An antibody Fv against a Paraburkholderia response regulator

The starting design was an antibody Fv seated on the helices and connecting loops of a Paraburkholderia response regulator, with its heavy chain (HC) making most of the contact and its light chain (LC) the rest. All structures and binding changes described here were predicted by computation, not observed experimentally.

Target, possibly one domain of the protein: MREKSVRTKTVCVIDDELAIRQSTMAMARSLGYHAYAFACAEDFLTSGVPERIDCLVCDIQMSGMSGTALLSHMRTLGEVVPFIFVSGHVTAHDHLVISRYDAPLLEKPIEPDELAALLVTILGTP

Starting design: VH: QVQLQQSGPRLVRPSQTLSLTCAISGDSISNVRAFWSWIRQSPSRGLEWLGRTVYGRRWRNDYAVSVKSRITVNPDTSRNQFTLQLNSVTPEDTALYYCARLIFSSDISGFDYWGQGTLVTVSS VL: QSALTQPASVSGSPGQSITISCTGTSSDIGYSDLVSWYQQHPDKAPKVLLYDVSKRASGVSSRFSGSKSGNTASLTISGLQAEDQADYHCSSFDRSPRAVFGGGTKLTVL

Structure prediction before any mutation:
Amino acid sequence: MREKSVRTKTVCVIDDELAIRQSTMAMARSLGYHAYAFACAEDFLTSGVPERIDCLVCDIQMSGMSGTALLSHMRTLGEVVPFIFVSGHVTAHDHLVISRYDAPLLEKPIEPDELAALLVTILGTP
Amino acid sequence: QVQLQQSGPRLVRPSQTLSLTCAISGDSISNVRAFWSWIRQSPSRGLEWLGRTVYGRRWRNDYAVSVKSRITVNPDTSRNQFTLQLNSVTPEDTALYYCARLIFSSDISGFDYWGQGTLVTVSS
Amino acid sequence: QSALTQPASVSGSPGQSITISCTGTSSDIGYSDLVSWYQQHPDKAPKVLLYDVSKRASGVSSRFSGSKSGNTASLTISGLQAEDQADYHCSSFDRSPRAVFGGGTKLTVL
């Protein structure tokens, strides 16, 4: 007999590329998480998606508010939600930013097994 | 160009309420990237962050512990402005009061726009 | 009683370099890389000079540079000019998180 039900964890995907949003959201859902996707950080911030976001999978390189700027913003709100950063080209600057925030980074194209391992580590098995 | 214009009384008696207004032009108070903040300055304490409001799914407020029991920061979306209300003032609340925008972006992070300042004297 | 400690004043001659320190704790400067510096001329509001420890705001001269080591952040002004005479304030965030400021440093250009 398994333990009583645990709340289904929610993953938000933020990436300006539709194909990446769709595939990343599908990966998260195939693991058993709820998933939402947004094209930019500003849309995420105004959304009705509740404060119970359990993980953000967020592109670093976005117009307007970058992924790292969004992290700073959310920490200034007092939100402690874990981030997984995604980048198409990882620069020396990107490594410095990630070290500062102690957040995992995935290089595009996203490997499903790497994403799954990170999500299970952060959120636990659904 | 973002501009913050302050208004409000410059003299307040002890035990009364200090009320200041910050009007915003060149930006929206509902800009989800902006923390709309109040900061005061005195010779003895320098700059002191008092509190802020920020819009997302809802308005969220946070206040400095030193004033938390007495302070309210209110947005007014219809007038594109926000207010500071500080209750039960004492002469130690005498200071130059600023409103300021805190923002995080790829181009800037910090208090990038400030109002002109309002010197408030708390005296009988 | 500012959260961050700055010297009350510093002075320098035109063309020299000066450094202003900003010392906090492991719960603010030592914790946060959201360190900013503000310049304030008399009767003016503060103006952001540096953010994220060392990045210059738009239009700020490369004579202004910033660094951080442990619980101390530093602002360095090279090639000191008369218009640099102003008050300088440091800022960080504590663990709450709330903005915290230094007491300010008056720079006199001799």
């Amino acid at each position: 007999m398994r333990e009583k039900s645990v709340r289904t964890k929610t993953v938000c995907v933020i990436d300006d590329e539709l194909a990446i949003r769709q595939s990343t959201m599908a990966m998260a859902r195939s693991l058993g998480y709820h998933a939402y996707a947004f094209a930019c950080a500003e849309d995420f911030l105004t959304s009705g998606v509740p404060e119970r976001i359990d993980c953000l999978v967020c592109d670093i390189q976005m117009s307007g508010m970058s992924g790292t700027a969004l992290l700073s913003h959310m920490r200034t709100l007092g939100e402690v939600v874990p981030f997984i950063f995604v980048s198409g080209h990882v620069t020396a600057h990107d490594h410095l930013v990630i070290s500062r925030y102690d957040a995992p980074l995935l290089e595009k194209p996203i490997e499903p097994d790497e994403l799954a391992a990170l999500l299970v580590t952060i959120l636990g098995t659904p | 160009q973002v501009q913050l214009q302050q208004s409000g009384p410059r003299l307040v008696r002890p035990s009364q309420t200090l009320s200041l207004t910050c009007a915003i032009s060149g930006d929206s108070i509902s800009n989800v990237r902006a923390f709309w903040s109040w900061i005061r300055q005195s010779p003895s304490r320098g700059l002191e962050w008092l509190g802020r409001t920020v819009y997302g799914r809802r308005w969220r407020n946070d206040y400095a512990v030193s004033v938390k029991s007495r302070i309210t920061v209110n947005p007014d979306t219809s007038r594109n402005q926000f207010t500071l209300q500080l209750n039960s003032v004492t002469p130690e609340d005498t200071a130059l009061y600023y409103c300021a925008r805190l923002i995080f972006s790829s181009d800037i992070s910090g208090f990038d726009y400030w109002g002109q300042g309002t010197l408030v004297t708390v005296s009988s | 009683q500012s959260a961050l400690t700055q010297p009350a004043s510093v002075s320098g001659s035109p063309g020299q370099s000066i450094t202003i320190s900003c010392t906090g704790t492991s719960s603010d400067i030592g914790y946060s890389d959201l360190v900013s510096w503000y310049q304030q001329h008399p009767d003016k509001a503060p103006k952001v000079l540096l953010y994220d420890v060392s990045k210059r705001a738009s239009g700020v001269s490369s004579r202004f540079s910033g660094s951080k080591s442990g619980n101390t952040a530093s602002l360095t002004i090279s090639g000191l000019q008369a218009e640099d005479q102003a008050d300088y304030h440091c800022s960080s965030f504590d663990r709450s998180p709330r903005a915290v400021f230094g007491g300010g440093t008056k720079l006199t250009v001799l």

Numbering is sequential along each chain, and antibody residues always carry HC or LC. HC V32 lay against target E42, L45 and T46, while HC F35 and HC F104 shared the helix bearing target H73 and T76. HC R52 hydrogen-bonded to the backbone of target T76. Salt bridges joined HC R33, HC R58, HC R60 and LC D33 to target E42, E51, E79 and R100, respectively. Each mutant was built on and compared with the best design so far, the template.

1. HC R60K, HC F104T and LC D33Q together made predicted binding far weaker. In the template, HC R60 paired with target E79, HC F104 covered target S72, H73 and T76, and LC D33 paired with target R100. The mutant could not be placed reliably. Lost aromatic packing or altered charge pairing may have contributed, but the effects could not be separated.

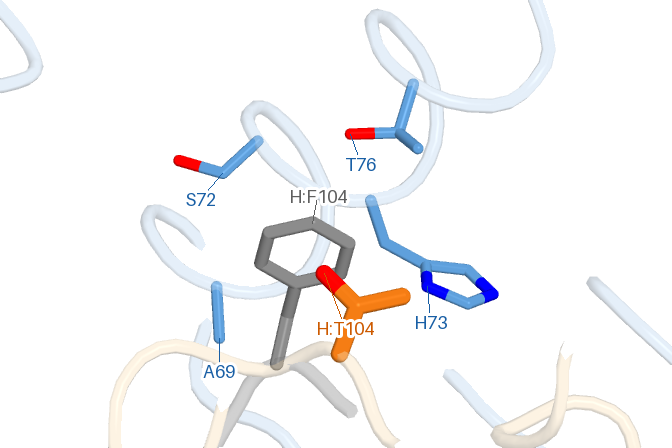
HC F104T beside target A69, S72, H73 and T76, with the old side chain gray, the new one orange and target residues blue. The close-ups each come from a single predicted structure, whose polar contacts are dashed; the description keeps to bonds found in a majority of the models.

2. LC K55T sent computed binding sharply down. The lysine, in CDR-L2, had only grazed target H93, and the mutant had no dependable binding geometry. So marginal a contact did not explain so large a loss.

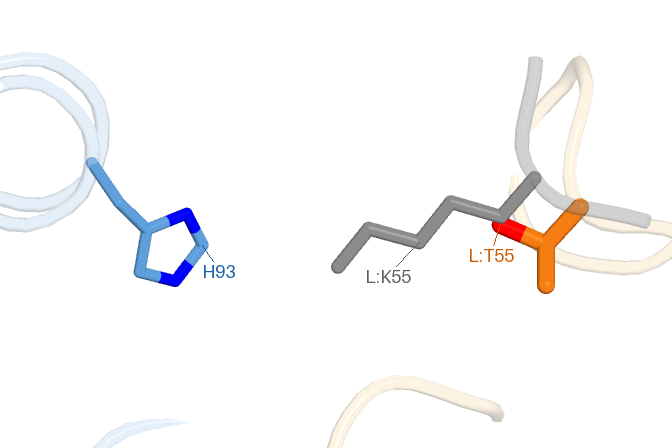
LC K55T and target H93.

3. HC R33Y was predicted to impair binding severely. This CDR-H1 arginine had rested on target E42 and M65, forming a salt bridge with the glutamate. The tyrosine's placement was uncertain, but a neutral, rigid ring probably could not replace a flexible chain ending in a positive charge.

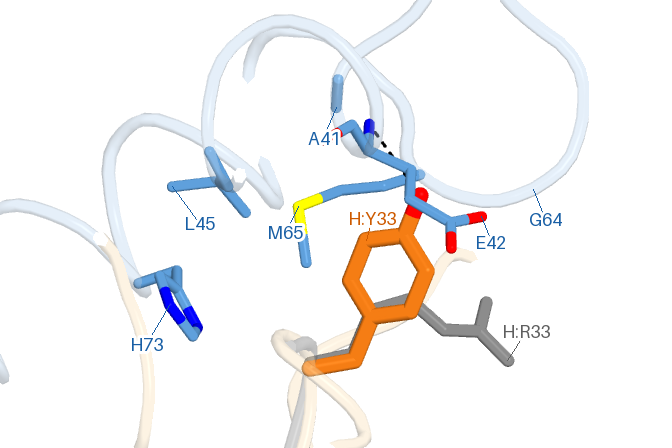
HC R33Y among target E42, L45, G64, M65 and H73.

4. With LC F93T, the modelled interaction got much weaker. The CDR-L3 phenylalanine had merely brushed target T76, and no trustworthy complex emerged for the threonine. Direct contacts did not account for this, though the ring may have supported neighbouring antibody loops.

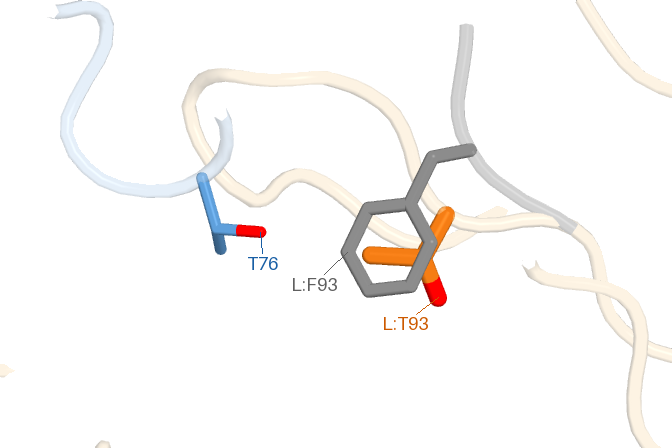
LC F93T near target T76, with the mutant laid onto the template's pose.

5. HC F35H was predicted to be neutral, and the template stayed unchanged. The CDR-H1 phenylalanine had contacted target H73, T76 and L77. Histidine gave up T76, kept the other two and hydrogen-bonded to H73. Elsewhere, HC R33 and HC S106 bonded to the backbone of target G64, and LC F93 settled against target T76. These gains plausibly offset the reduced packing.

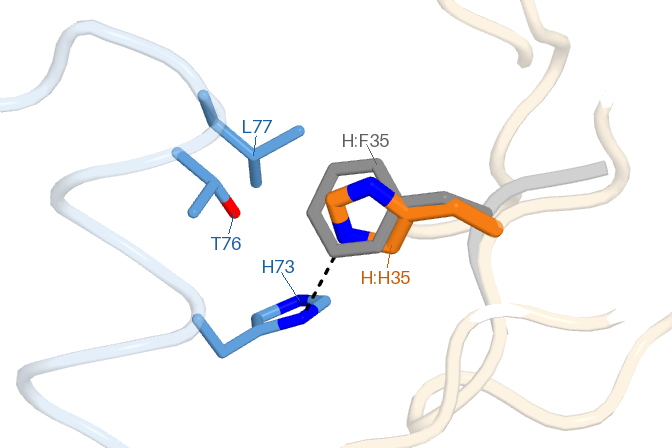
HC F35H with target H73, T76 and L77.

6. Combining HC F35Y with HC R60H was predicted to be strongly deleterious. The new contacts could not be established. Tyrosine's hydroxyl may have crowded target H73, T76 and L77, or the shorter, mostly neutral histidine in CDR-H2 may have failed to replace the salt bridge to target E79.

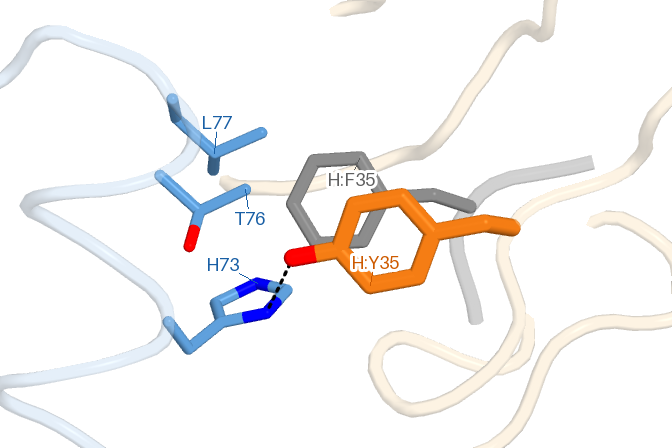
HC F35Y beside target H73, T76 and L77.

7. Computed binding went far down with HC R33M, HC A34S and HC I108S. Of the original residues, only HC R33 had steadily contacted the target, and the mutant found no well-defined position. Removing the charge facing target E42 was a likely cause, as in mutant 3, although the serines could also have disturbed their loops.

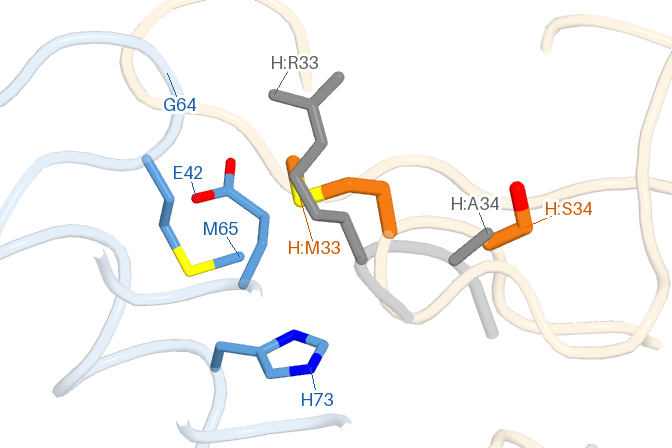
HC R33M and HC A34S near target E42, G64, M65 and H73.

8. LC P97G made predicted binding much stronger, and this mutant became the template. The CDR-L3 proline had pressed against target T76 and G78, whereas glycine only skimmed R75 and T76. However, LC F93 now packed against target T76, and HC S106 hydrogen-bonded to the backbone of target G64. Removing the rigid ring may have let the whole Fv settle more closely.

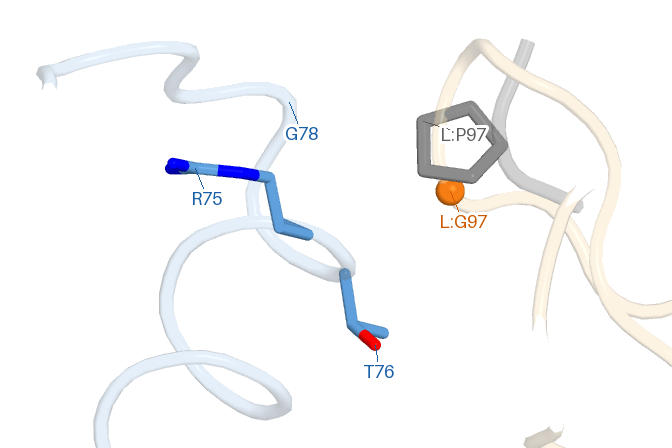
LC P97G with target R75, T76 and G78.

9. HC F35L, HC R60L and LC L34N were together predicted to impair binding greatly. They removed the ring on target H73, T76 and L77, the charge opposite target E79, and the CDR-L1 leucine on target S72. Any of these could have mattered, and the modelled complex was too uncertain to say which.

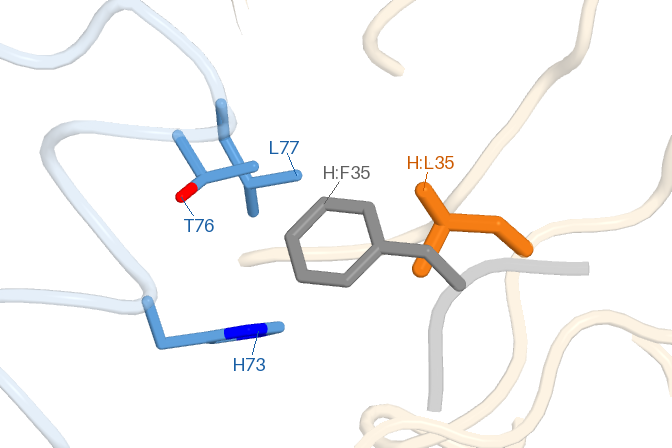
HC F35L next to target H73, T76 and L77.

10. The modelled interaction got stronger with HC G56A and LC K55E, and both were carried forward. The CDR-H2 glycine had lightly touched target L45 and T46, whereas alanine packed against L77. The glutamate only grazed target H93, but nearby LC D52 gained a hydrogen bond to that histidine. LC Y31 also reached target Y101, and HC R57 met target L45. A methyl group beside a leucine made chemical sense, though neither mutation was tested alone.

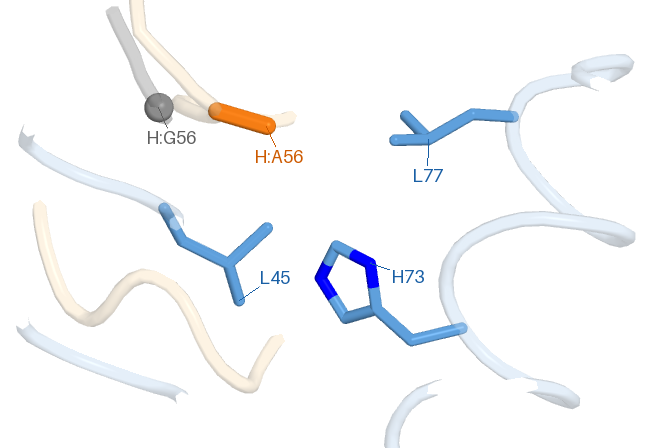
HC G56A among target L45, H73 and L77.

11. LC L34Y left predicted binding far weaker. Tyrosine kept leucine's packing against target S72 and added a hydrogen bond to it, while HC R57 gained one to the backbone of target E51. Yet LC Y31 lost target Y101, and LC D52 lost target H93. The larger ring may have pushed the LC out of position, outweighing the new bonds.

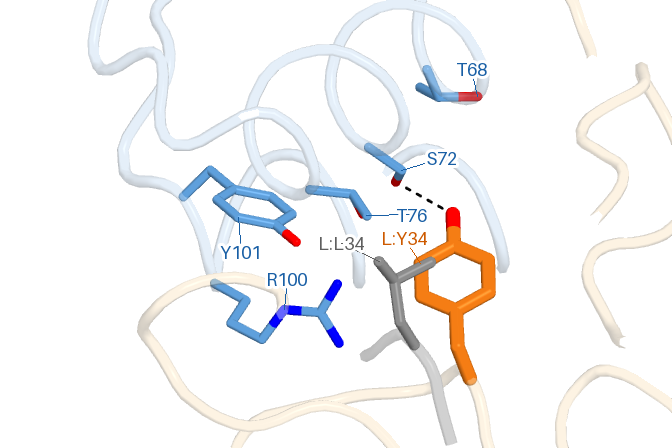
LC L34Y with target T68, S72, T76, R100 and Y101.

12. HC S106N, LC D33W and LC A57P were jointly predicted to improve binding, and all entered the template. The CDR-H3 serine had bonded only to target G64. Asparagine kept the main-chain bond there, added hydrogen bonds to the backbone of M62 and S66, and packed against G64 and M65. An amide, being both donor and acceptor, plausibly suited this loop. LC W33 traded the salt bridge with target R100 for packing and a hydrogen bond to its backbone, while LC position 57 still made no steady contact. The LC contacts with target H93 and Y101 disappeared, so they were apparently dispensable. No single mutation could be credited.

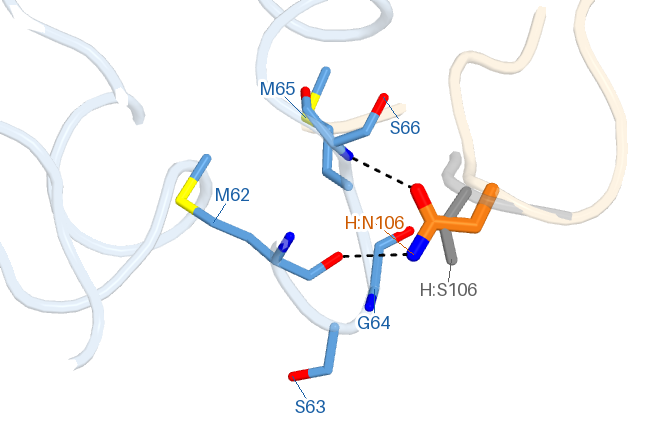
HC S106N along target M62, S63, G64, M65 and S66.

13. With HC Y55R and HC R57K, both in CDR-H2, computed binding went down. HC R57 had lain against target F44, L45 and S47 and bonded to the backbone of L45, S47 and P50, whereas lysine contacted only G48. HC R55 lacked even tyrosine's faint contact with target L45 and T46. HC R58 gained a salt bridge to target E51, but HC N106 and LC W33 lost backbone bonds. Lysine probably could not sustain arginine's hydrogen-bond network, although losing the tyrosine may also have counted.

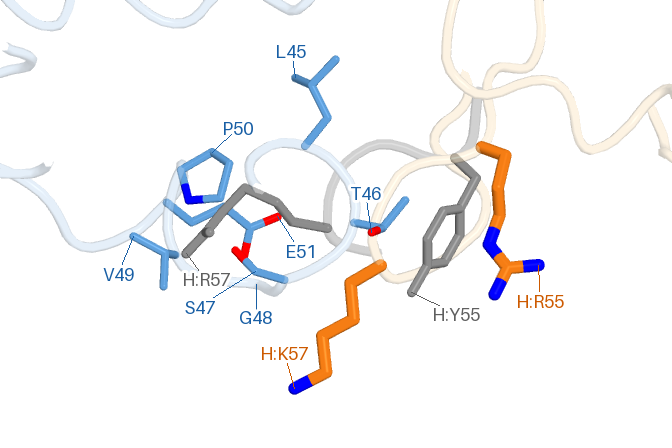
HC R57K and HC Y55R beside the target stretch from L45 to E51.

14. HC V32I, HC F104R and LC G97P were predicted to be highly deleterious in combination. Isoleucine kept only target L45 among valine's partners, and arginine scarcely reached target T76, where phenylalanine had covered S72, H73 and T76. Proline returned to target T76, and HC R52 lost its backbone bond there. Reversing mutant 8 probably hurt, but its share could not be separated from the lost HC packing.

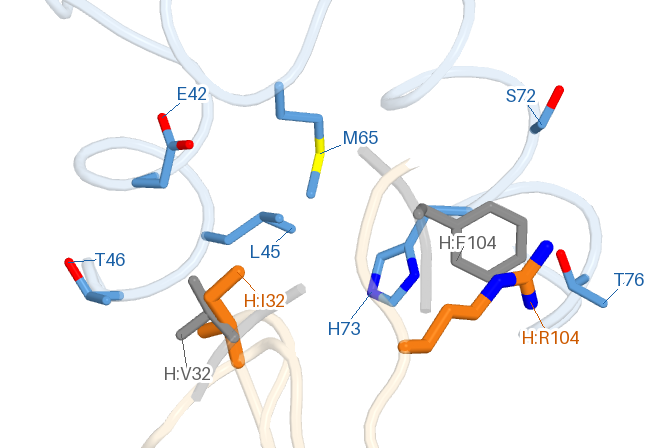
HC V32I and HC F104R with target E42, L45, T46, S72, H73 and T76.

15. Predicted binding was weaker with HC V32S and LC L34T, and neither was kept. Serine preserved the backbone hydrogen bond to target H73 but lost valine's packing against E42, L45 and T46. Threonine hardly reached target S72, on which leucine had rested. HC R57 also let go of target L45 and moved against E51. The smaller, more polar side chains probably filled these sites less well.

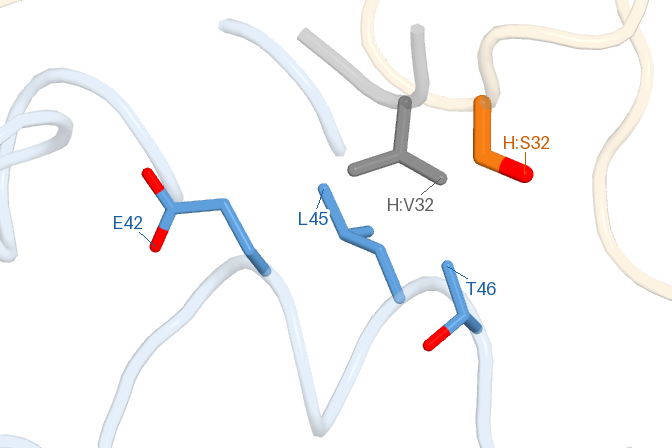
HC V32S near target E42, L45 and T46.

The best design overall was mutant 12, with far stronger predicted binding than the start and a confidently modelled interface. It carried HC G56A, HC S106N, LC D33W, LC K55E, LC A57P and LC P97G.

Final design: VH: QVQLQQSGPRLVRPSQTLSLTCAISGDSISNVRAFWSWIRQSPSRGLEWLGRTVYARRWRNDYAVSVKSRITVNPDTSRNQFTLQLNSVTPEDTALYYCARLIFSNDISGFDYWGQGTLVTVSS VL: QSALTQPASVSGSPGQSITISCTGTSSDIGYSWLVSWYQQHPDKAPKVLLYDVSERPSGVSSRFSGSKSGNTASLTISGLQAEDQADYHCSSFDRSGRAVFGGGTKLTVL

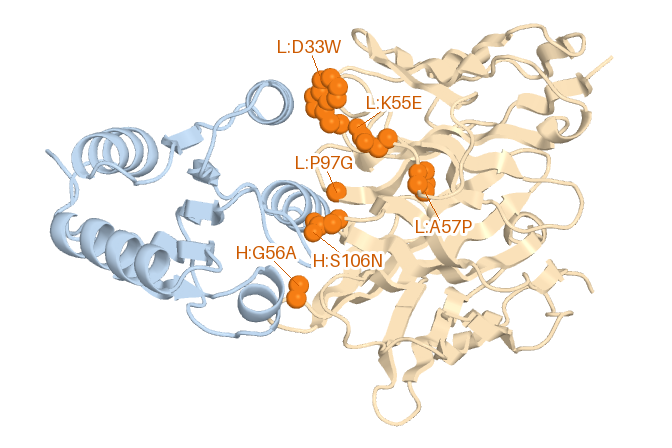
The final complex, with the target pale blue, the binder pale orange and the side chains that differ from the start as orange spheres.

For this target, the predictions favored closely fitted nonpolar side chains over the helices: valine at HC 32 against target L45 and T46, rings at HC 35, HC 104 and LC 93 around target H73, T76 and L77, and leucine at LC 34 on target S72. Histidine was tolerated at HC 35. Around that core they favored arginines, with HC 33 facing target E42, HC 60 facing target E79, and HC 52 and HC 57 bonding to target backbone. Glycine at LC 97 was the only gain isolated to one mutation. Alanine at HC 56, asparagine at HC 106 along the target's G64 loop and tryptophan at LC 33 on target R100 were favored as parts of combinations.

The clearest things to avoid were proline at LC 97, tyrosine at HC 33 or LC 34, and threonine at LC 55 or LC 93, where even slight contact did not make a position safe to change. Mutants replacing HC V32, HC R57, HC R60 or HC F104 also had weaker predicted binding, though always alongside other mutations.